The target was diadenosine hexaphosphate hydrolase from Bacillota.

Target sequence: MAELVRNCAGGAVFSGDEVFLLKNDKGEWIMPKGVIRDRGDAGDVALRRVEAEAGIEAEIVAPAGKTSYEFYSQTRRKQVLNRIQWFAMRAKSRRYRIAFEQGFLNGDFFPFDVAAKLITHDQDREILKSARELLHGN

Starting minibinder sequence: MPMSPERRARIRAAAEEVIQRMPPRHRAVAESAMDRMFEDRVRTEADLDQALDAIEANPNNPNMMDFAIDLREALRR

Predicted complex (target, then binder):
Amino acid sequence: MAELVRNCAGGAVFSGDEVFLLKNDKGEWIMPKGVIRDRGDAGDVALRRVEAEAGIEAEIVAPAGKTSYEFYSQTRRKQVLNRIQWFAMRAKSRRYRIAFEQGFLNGDFFPFDVAAKLITHDQDREILKSARELLHGN
Amino acid sequence: MPMSPERRARIRAAAEEVIQRMPPRHRAVAESAMDRMFEDRVRTEADLDQALDAIEANPNNPNMMDFAIDLREALRR
Repeated sequence: MAELVRNCAGGAVFSGDEVFLLKNDKGEWIMPKGVIRDRGDAGDVALRRVEAEAGIEAEIVAPAGKTSYEFYSQTRRKQVLNRIQWFAMRAKSRRYRIAFEQGFLNGDFFPFDVAAKLITHDQDREILKSARELLHGN
Repeated sequence: MPMSPERRARIRAAAEEVIQRMPPRHRAVAESAMDRMFEDRVRTEADLDQALDAIEANPNNPNMMDFAIDLREALRR
């Protein structure tokens, strides 16, 4: 039973057949995402977070599915459910700037097969696969 | 309105106290984040609030979320 629900939006950002991943403060490889506040548009939030976290200008091609993660927050003393709406995106260039000030440890574009192995969570891996097919016209 | 040097020093000291309570493996990330904030982003109290809000809105970095929460608590004193 979740006591706190966070609605989030994020992006699977491709440049050709490479996808951008970030390494978070736990050492996990993940995709950029952020909390949607005040019922903001999920696509706009996803684009803003991709730019804020990775310094990438991108365009949304299609929705790429949803994931959810549930955990107990020791700091908040609550069961938390994060619900993430994902978008398949094309980067306008390969330029990026990792937001180390937000706690990220690393980031880069990886060939799809490498990214699929690096990405930590199975749900995120399925999003990568779906986004790739959407971007390739499937 | 730019924060005074004394206020900035207090914020840095509070951040160091919070960092010392973190597991050692997470300290470098928080130190680097504070350094980068004060180099380029945070000049006013509003800038600090905005930066901490951004960290608290970042579900990718839970240890940094916790740091931001603890720092705000420390600064309320």

Every structure and binding outcome described here was predicted by computation, and none was measured.

The first trial, Ala57Asp at the end of the binder's third helix, was predicted to be tolerated, with no clear benefit. The aspartate kept the backbone hydrogen bond to target Val35, packed against Val35 and Arg37, and formed a salt bridge with Arg37, as did binder Asp53. These charge pairs brought no evident advantage here, and the starting design remained the incumbent.

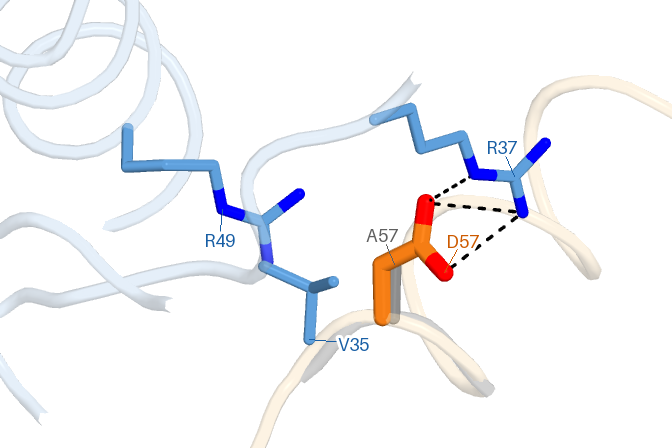
Ala57Asp beside target Val35, Arg37 and Arg49, with the old side chain gray, the new one orange and target residues blue. In every panel, a dashed line is a polar contact in that particular model; the text follows the consensus of the predictions, so the two can differ.

Pro59Ala, in the binder loop between helices 3 and 4, raised predicted affinity. Proline had rested against target Cys8, Lys33, Gly34 and Val35; alanine kept all but Val35, while binder Met65 gained contact with target Phe71. Removing the rigid ring may have let the loop settle more comfortably. This design became the incumbent.

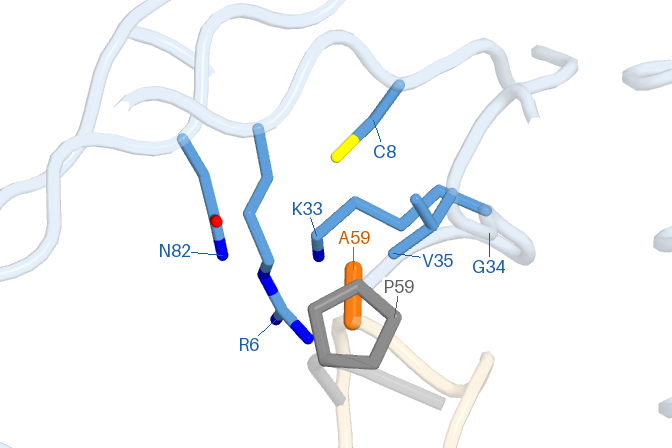
Pro59Ala with target Cys8, Lys33, Gly34 and Val35.

Asp53Thr in helix 3 left predicted binding essentially unchanged. Both side chains only grazed target Arg37. Elsewhere, new contacts with target Phe104, Arg6 and Arg76 came with the loss of those from binder Pro62 to target Lys26 and binder Asn63 to target Asp25. The change was not kept.

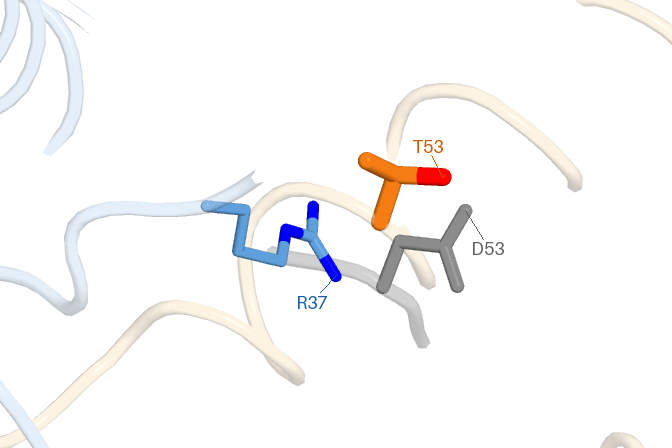
Asp53Thr near target Arg37.

The next trial combined Asn61Tyr in the loop with Asp70Lys in helix 4, and was strongly disfavored by the calculation. Asn61 had hydrogen-bonded to the backbone of target Asp25 and Gln102 and packed against Asp25 and Phe104. The binder now adopted a different pose, with Tyr61 making only a backbone hydrogen bond to Asp25. Lys70 had no stable contact, where aspartate had brushed target Thr75. A bulky ring may not fit the asparagine's polar niche, but the two changes were not tested separately.

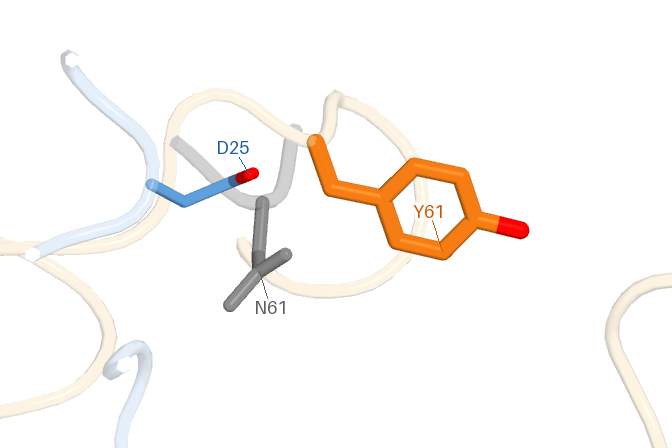
Asn61Tyr near target Asp25, with the old binder laid onto the new pose.

With Asn58Tyr and Asn60Ile together in the loop, predicted affinity fell sharply. Asn58 had hydrogen-bonded to target Gln102. Asn60 had bonded to target Lys33, Glu53 and the Met31 backbone while packing against Ile30 and Phe104. The variant could not be placed on the target with confidence. Losing the amides probably dismantled this polar network, though neither change could be blamed individually.

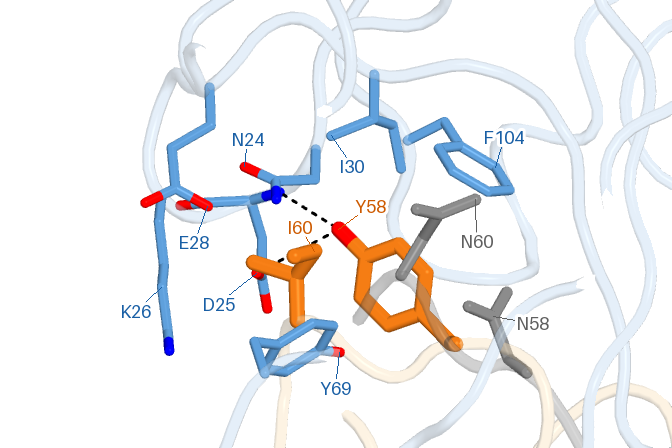
Asn58Tyr and Asn60Ile with target Asn24, Asp25, Lys26, Ile30 and Phe104.

A design carrying Ala54Leu and Ala57Asp, both in helix 3, was predicted to bind much more tightly. Leu54 simply retained alanine's backbone hydrogen bond to target Arg49. Asp57 again added packing on target Val35 and Arg37, and both it and binder Asp53 paired with Arg37. Binder Glu56 also gained a backbone hydrogen bond to target Arg6. Since Ala57Asp alone had been neutral in the starting design, the gain may have depended on the leucine, the earlier Ala59, or both. Both changes entered the incumbent.

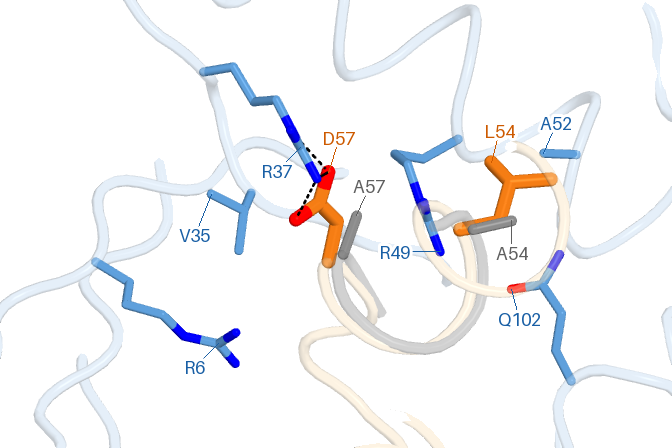
Ala54Leu and Ala57Asp with target Arg6, Val35, Arg37 and Arg49.

Met37Asn in helix 2 was predicted to be severely damaging. Asparagine packed against target Glu101, which methionine had hardly reached, but binder Arg36 and Arg41 lost their packing on Glu101, and binder Val29 lost target Leu105. The hydrophobic methionine may have helped hold helix 2 in position, a job poorly suited to a short polar side chain.

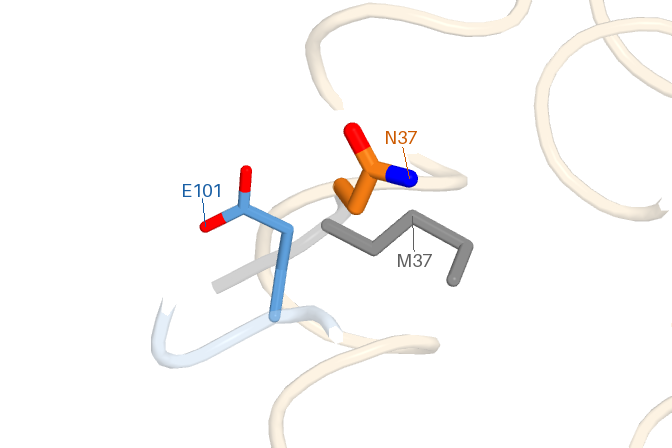
Met37Asn beside target Glu101.

Asp57Leu was expected to give a weaker binder. Leucine preserved the backbone bond and packing with target Val35 but lost all contact with Arg37, and the bond from binder Glu56 to target Arg6 disappeared. This suggested that, in the incumbent's setting, the negative charge facing Arg37 did contribute.

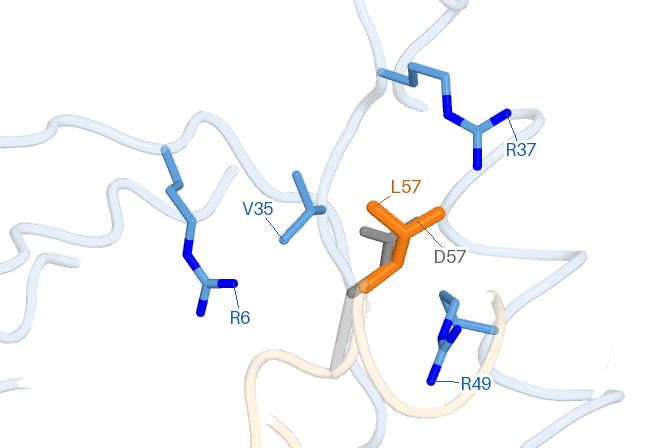
Asp57Leu with target Arg6, Val35, Arg37 and Arg49.

The calculation disfavored Asn60Asp in the loop. Aspartate formed a salt bridge with target Lys33, but sat close to the like charge of Glu53 and lost the hydrogen bonds to Glu53 and the Met31 backbone, along with packing on Phe104. Asparagine can both donate and accept hydrogen bonds, whereas charged aspartate only accepts, which probably made the amide better suited to this mixed site.

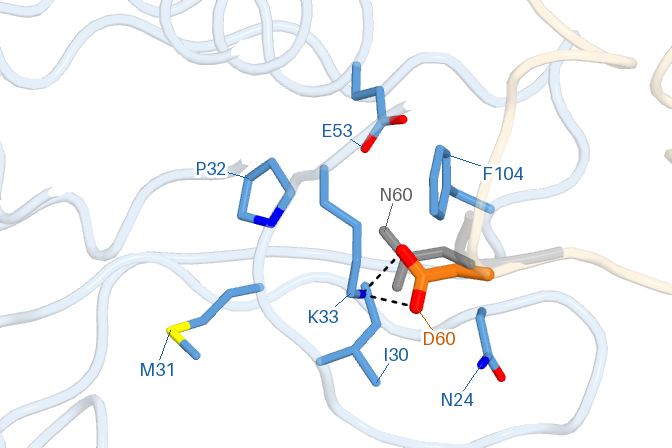
Asn60Asp with target Met31, Lys33, Glu53 and Phe104.

Predicted affinity fell when Met65Gln and Ile69Phe were introduced together in helix 4. Met65 had packed against target Phe71, whereas glutamine only skimmed Arg6. Phe69 kept isoleucine's contact with target Thr75 but not Arg76. Binder Glu56 and Asn58 also lost backbone bonds to Arg6, and binder Pro62 lost Phe71. Reduced hydrophobic cover of Phe71 was a plausible cause, though either change could have been responsible.

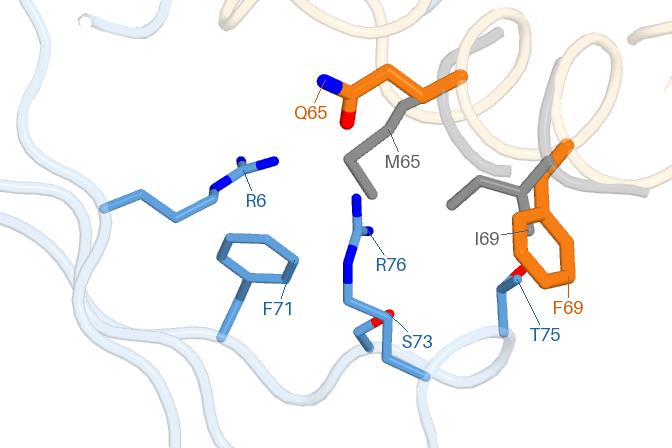
Met65Gln and Ile69Phe with target Arg6, Phe71, Thr75 and Arg76.

Leu54Val in helix 3 was predicted to bind far more weakly. Valine kept the backbone bond to target Arg49 and even added packing on Gln102, so the contacts did not explain the drop. Valine branches close to the backbone and suits helices less well than leucine, which may have disturbed this part of the binder.

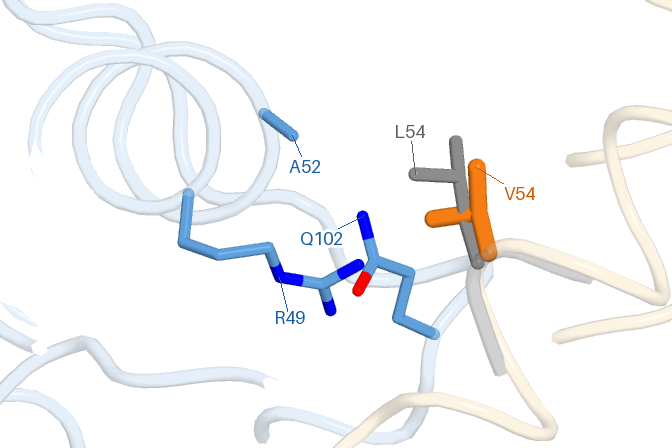
Leu54Val with target Arg49, Ala52 and Gln102.

The pair Arg41Glu, in helix 2, and Ile69Tyr, in helix 4, was predicted to be damaging. Arg41 had formed a salt bridge with target Glu101 while lying near the like-charged Arg97. Glutamate reversed the arrangement, pairing with Arg97 but confronting Glu101, so one repulsion replaced another. Tyr69 retained packing on target Thr75 and Arg76, and binder Glu56 gained a salt bridge with Arg76. The loss could not be assigned to either change.

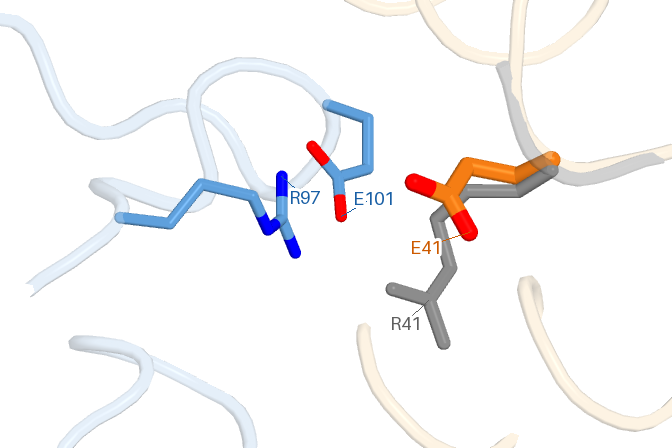
Arg41Glu with target Arg97 and Glu101.

Asn63Arg, near the start of helix 4, was predicted to be tolerated without improving binding. Arginine kept the backbone hydrogen bond and packing with target Asp25, added a bond to the Asp25 backbone and reached Lys26. The shared backbone interaction may have mattered more than the side chain. The incumbent kept asparagine.

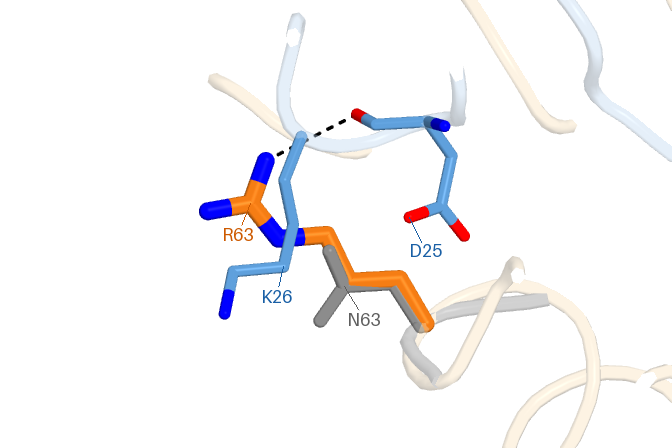
Asn63Arg beside target Asp25 and Lys26.

Met65Tyr in helix 4 was favored by the calculation. Where methionine had packed only against target Phe71, tyrosine also lay against Arg6, Ser73 and Arg76 and hydrogen-bonded to Arg76, although binder Met64 lost contact with target Gln102. A broad ring with a polar tip appeared to suit this patch of aromatic and polar residues. This design became the incumbent.

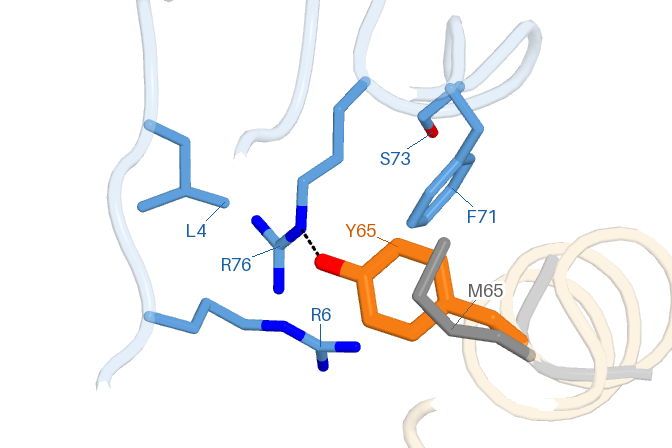
Met65Tyr with target Arg6, Phe71, Ser73 and Arg76.

Arg36Trp in helix 2 lowered predicted affinity. Both side chains packed against target Phe100 and Glu101, so the contacts offered no clear explanation. Arginine's flexibility, or its positive charge near Glu101, may have been worth more than a large ring.

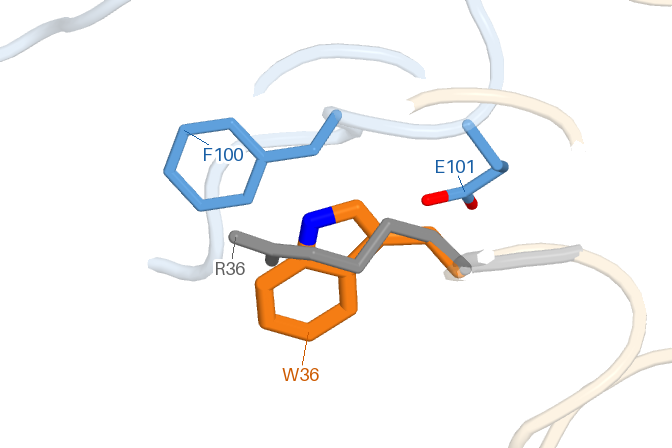
Arg36Trp beside target Phe100 and Glu101.

The variant with Asp66Ser in helix 4 was expected to be a much weaker binder. Aspartate had hydrogen-bonded to target Ser73 and the Gln74 backbone and packed against Ser73 and Thr75; serine bonded only to Thr75. Farther away, binder Asn58 lost its bond to target Arg6, and binder Ala59 lost its packing on Cys8 and backbone bond with Lys33. The carboxylate probably anchored helix 4 and thereby steadied the preceding loop.

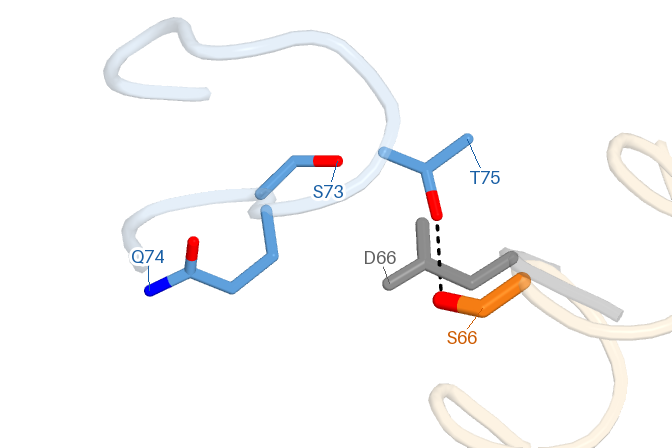
Asp66Ser with target Ser73, Gln74 and Thr75.

Together, Met37His in helix 2 and Pro62Gly at the start of helix 4 were heavily disfavored by the calculation. His37 packed against target Glu101, but binder Val29 lost target Leu105 and binder Arg36 lost Phe100 and Glu101, much as with Met37Asn. Glycine scarcely touched target Lys26 and Phe71, against which proline had packed. Displacement of helix 2 and greater flexibility at position 62 could each have contributed.

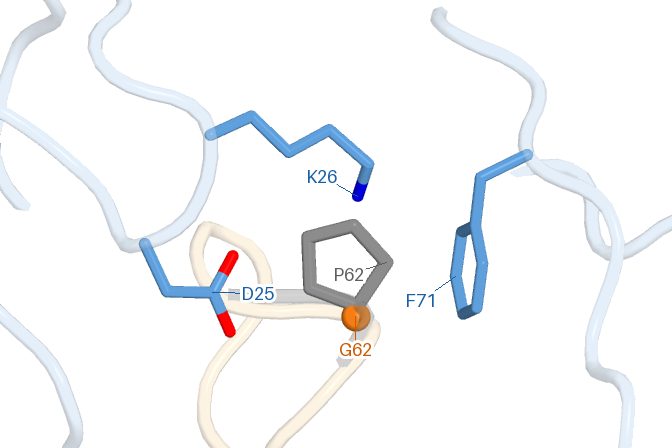
Pro62Gly with target Asp25, Lys26 and Phe71.

Pro62His was predicted to bind more weakly. Histidine kept contact with target Phe71 but not Lys26, while binder Ala59 lost target Cys8 and binder Tyr65 lost Ser73. Proline's compact, rigid ring probably both started the helix and fitted between Lys26 and Phe71, which neither replacement reproduced.

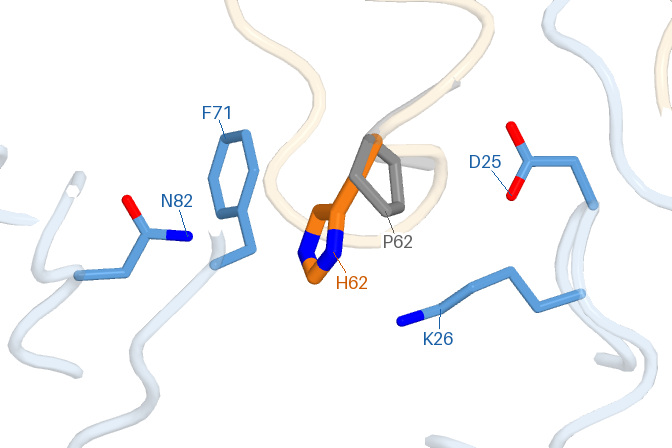
Pro62His with target Asp25, Lys26, Phe71 and Asn82.

The best design overall carried Ala54Leu, Ala57Asp, Pro59Ala and Met65Tyr. It had a confidently modelled interface and was predicted to bind much more tightly than the starting design.

Final sequence: MPMSPERRARIRAAAEEVIQRMPPRHRAVAESAMDRMFEDRVRTEADLDQALDLIEDNANNPNMYDFAIDLREALRR

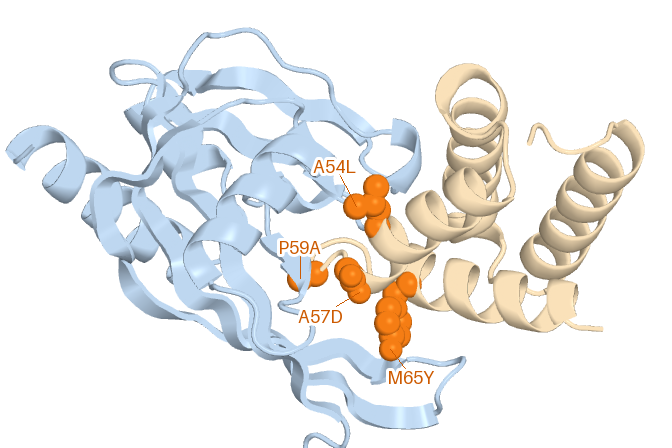
The whole final complex, with the target pale blue, the binder pale orange and side chains that differ from the start shown as orange spheres.

For this target, the predictions favored a compact, polar binder loop at the center of the interface. Alanine was preferred to proline at 59, against target Cys8 and Lys33, and a neutral amide to an acid at 60, between target Lys33 and Glu53. Asn58 and Asn61 supplied further hydrogen bonds and appeared worth keeping, although they were replaced only in paired changes.

Before the loop, the predictions favored leucine at binder position 54 together with aspartate at 57, facing target Arg37. After it, they favored proline at 62, tyrosine at 65 against target Phe71 and Arg76, and aspartate at 66 to bond with target Ser73 and Gln74. Along helix 2, they favored keeping Arg36 and Met37 near target Glu101. Positions 53 and 63 tolerated the substitutions tried.

The changes to avoid, on these predictions, were a polar residue at 37, tryptophan at 36, valine at 54, a hydrophobic replacement for Asp57, histidine at 62 and serine at 66. Designs with bulky replacements for the loop asparagines, a reversed charge at 41 or an aromatic ring at 69 were also disfavored, though always with a second change present. A new salt bridge or extra contact was no guarantee of tighter predicted binding, particularly when it came at the cost of existing hydrogen bonds or packing.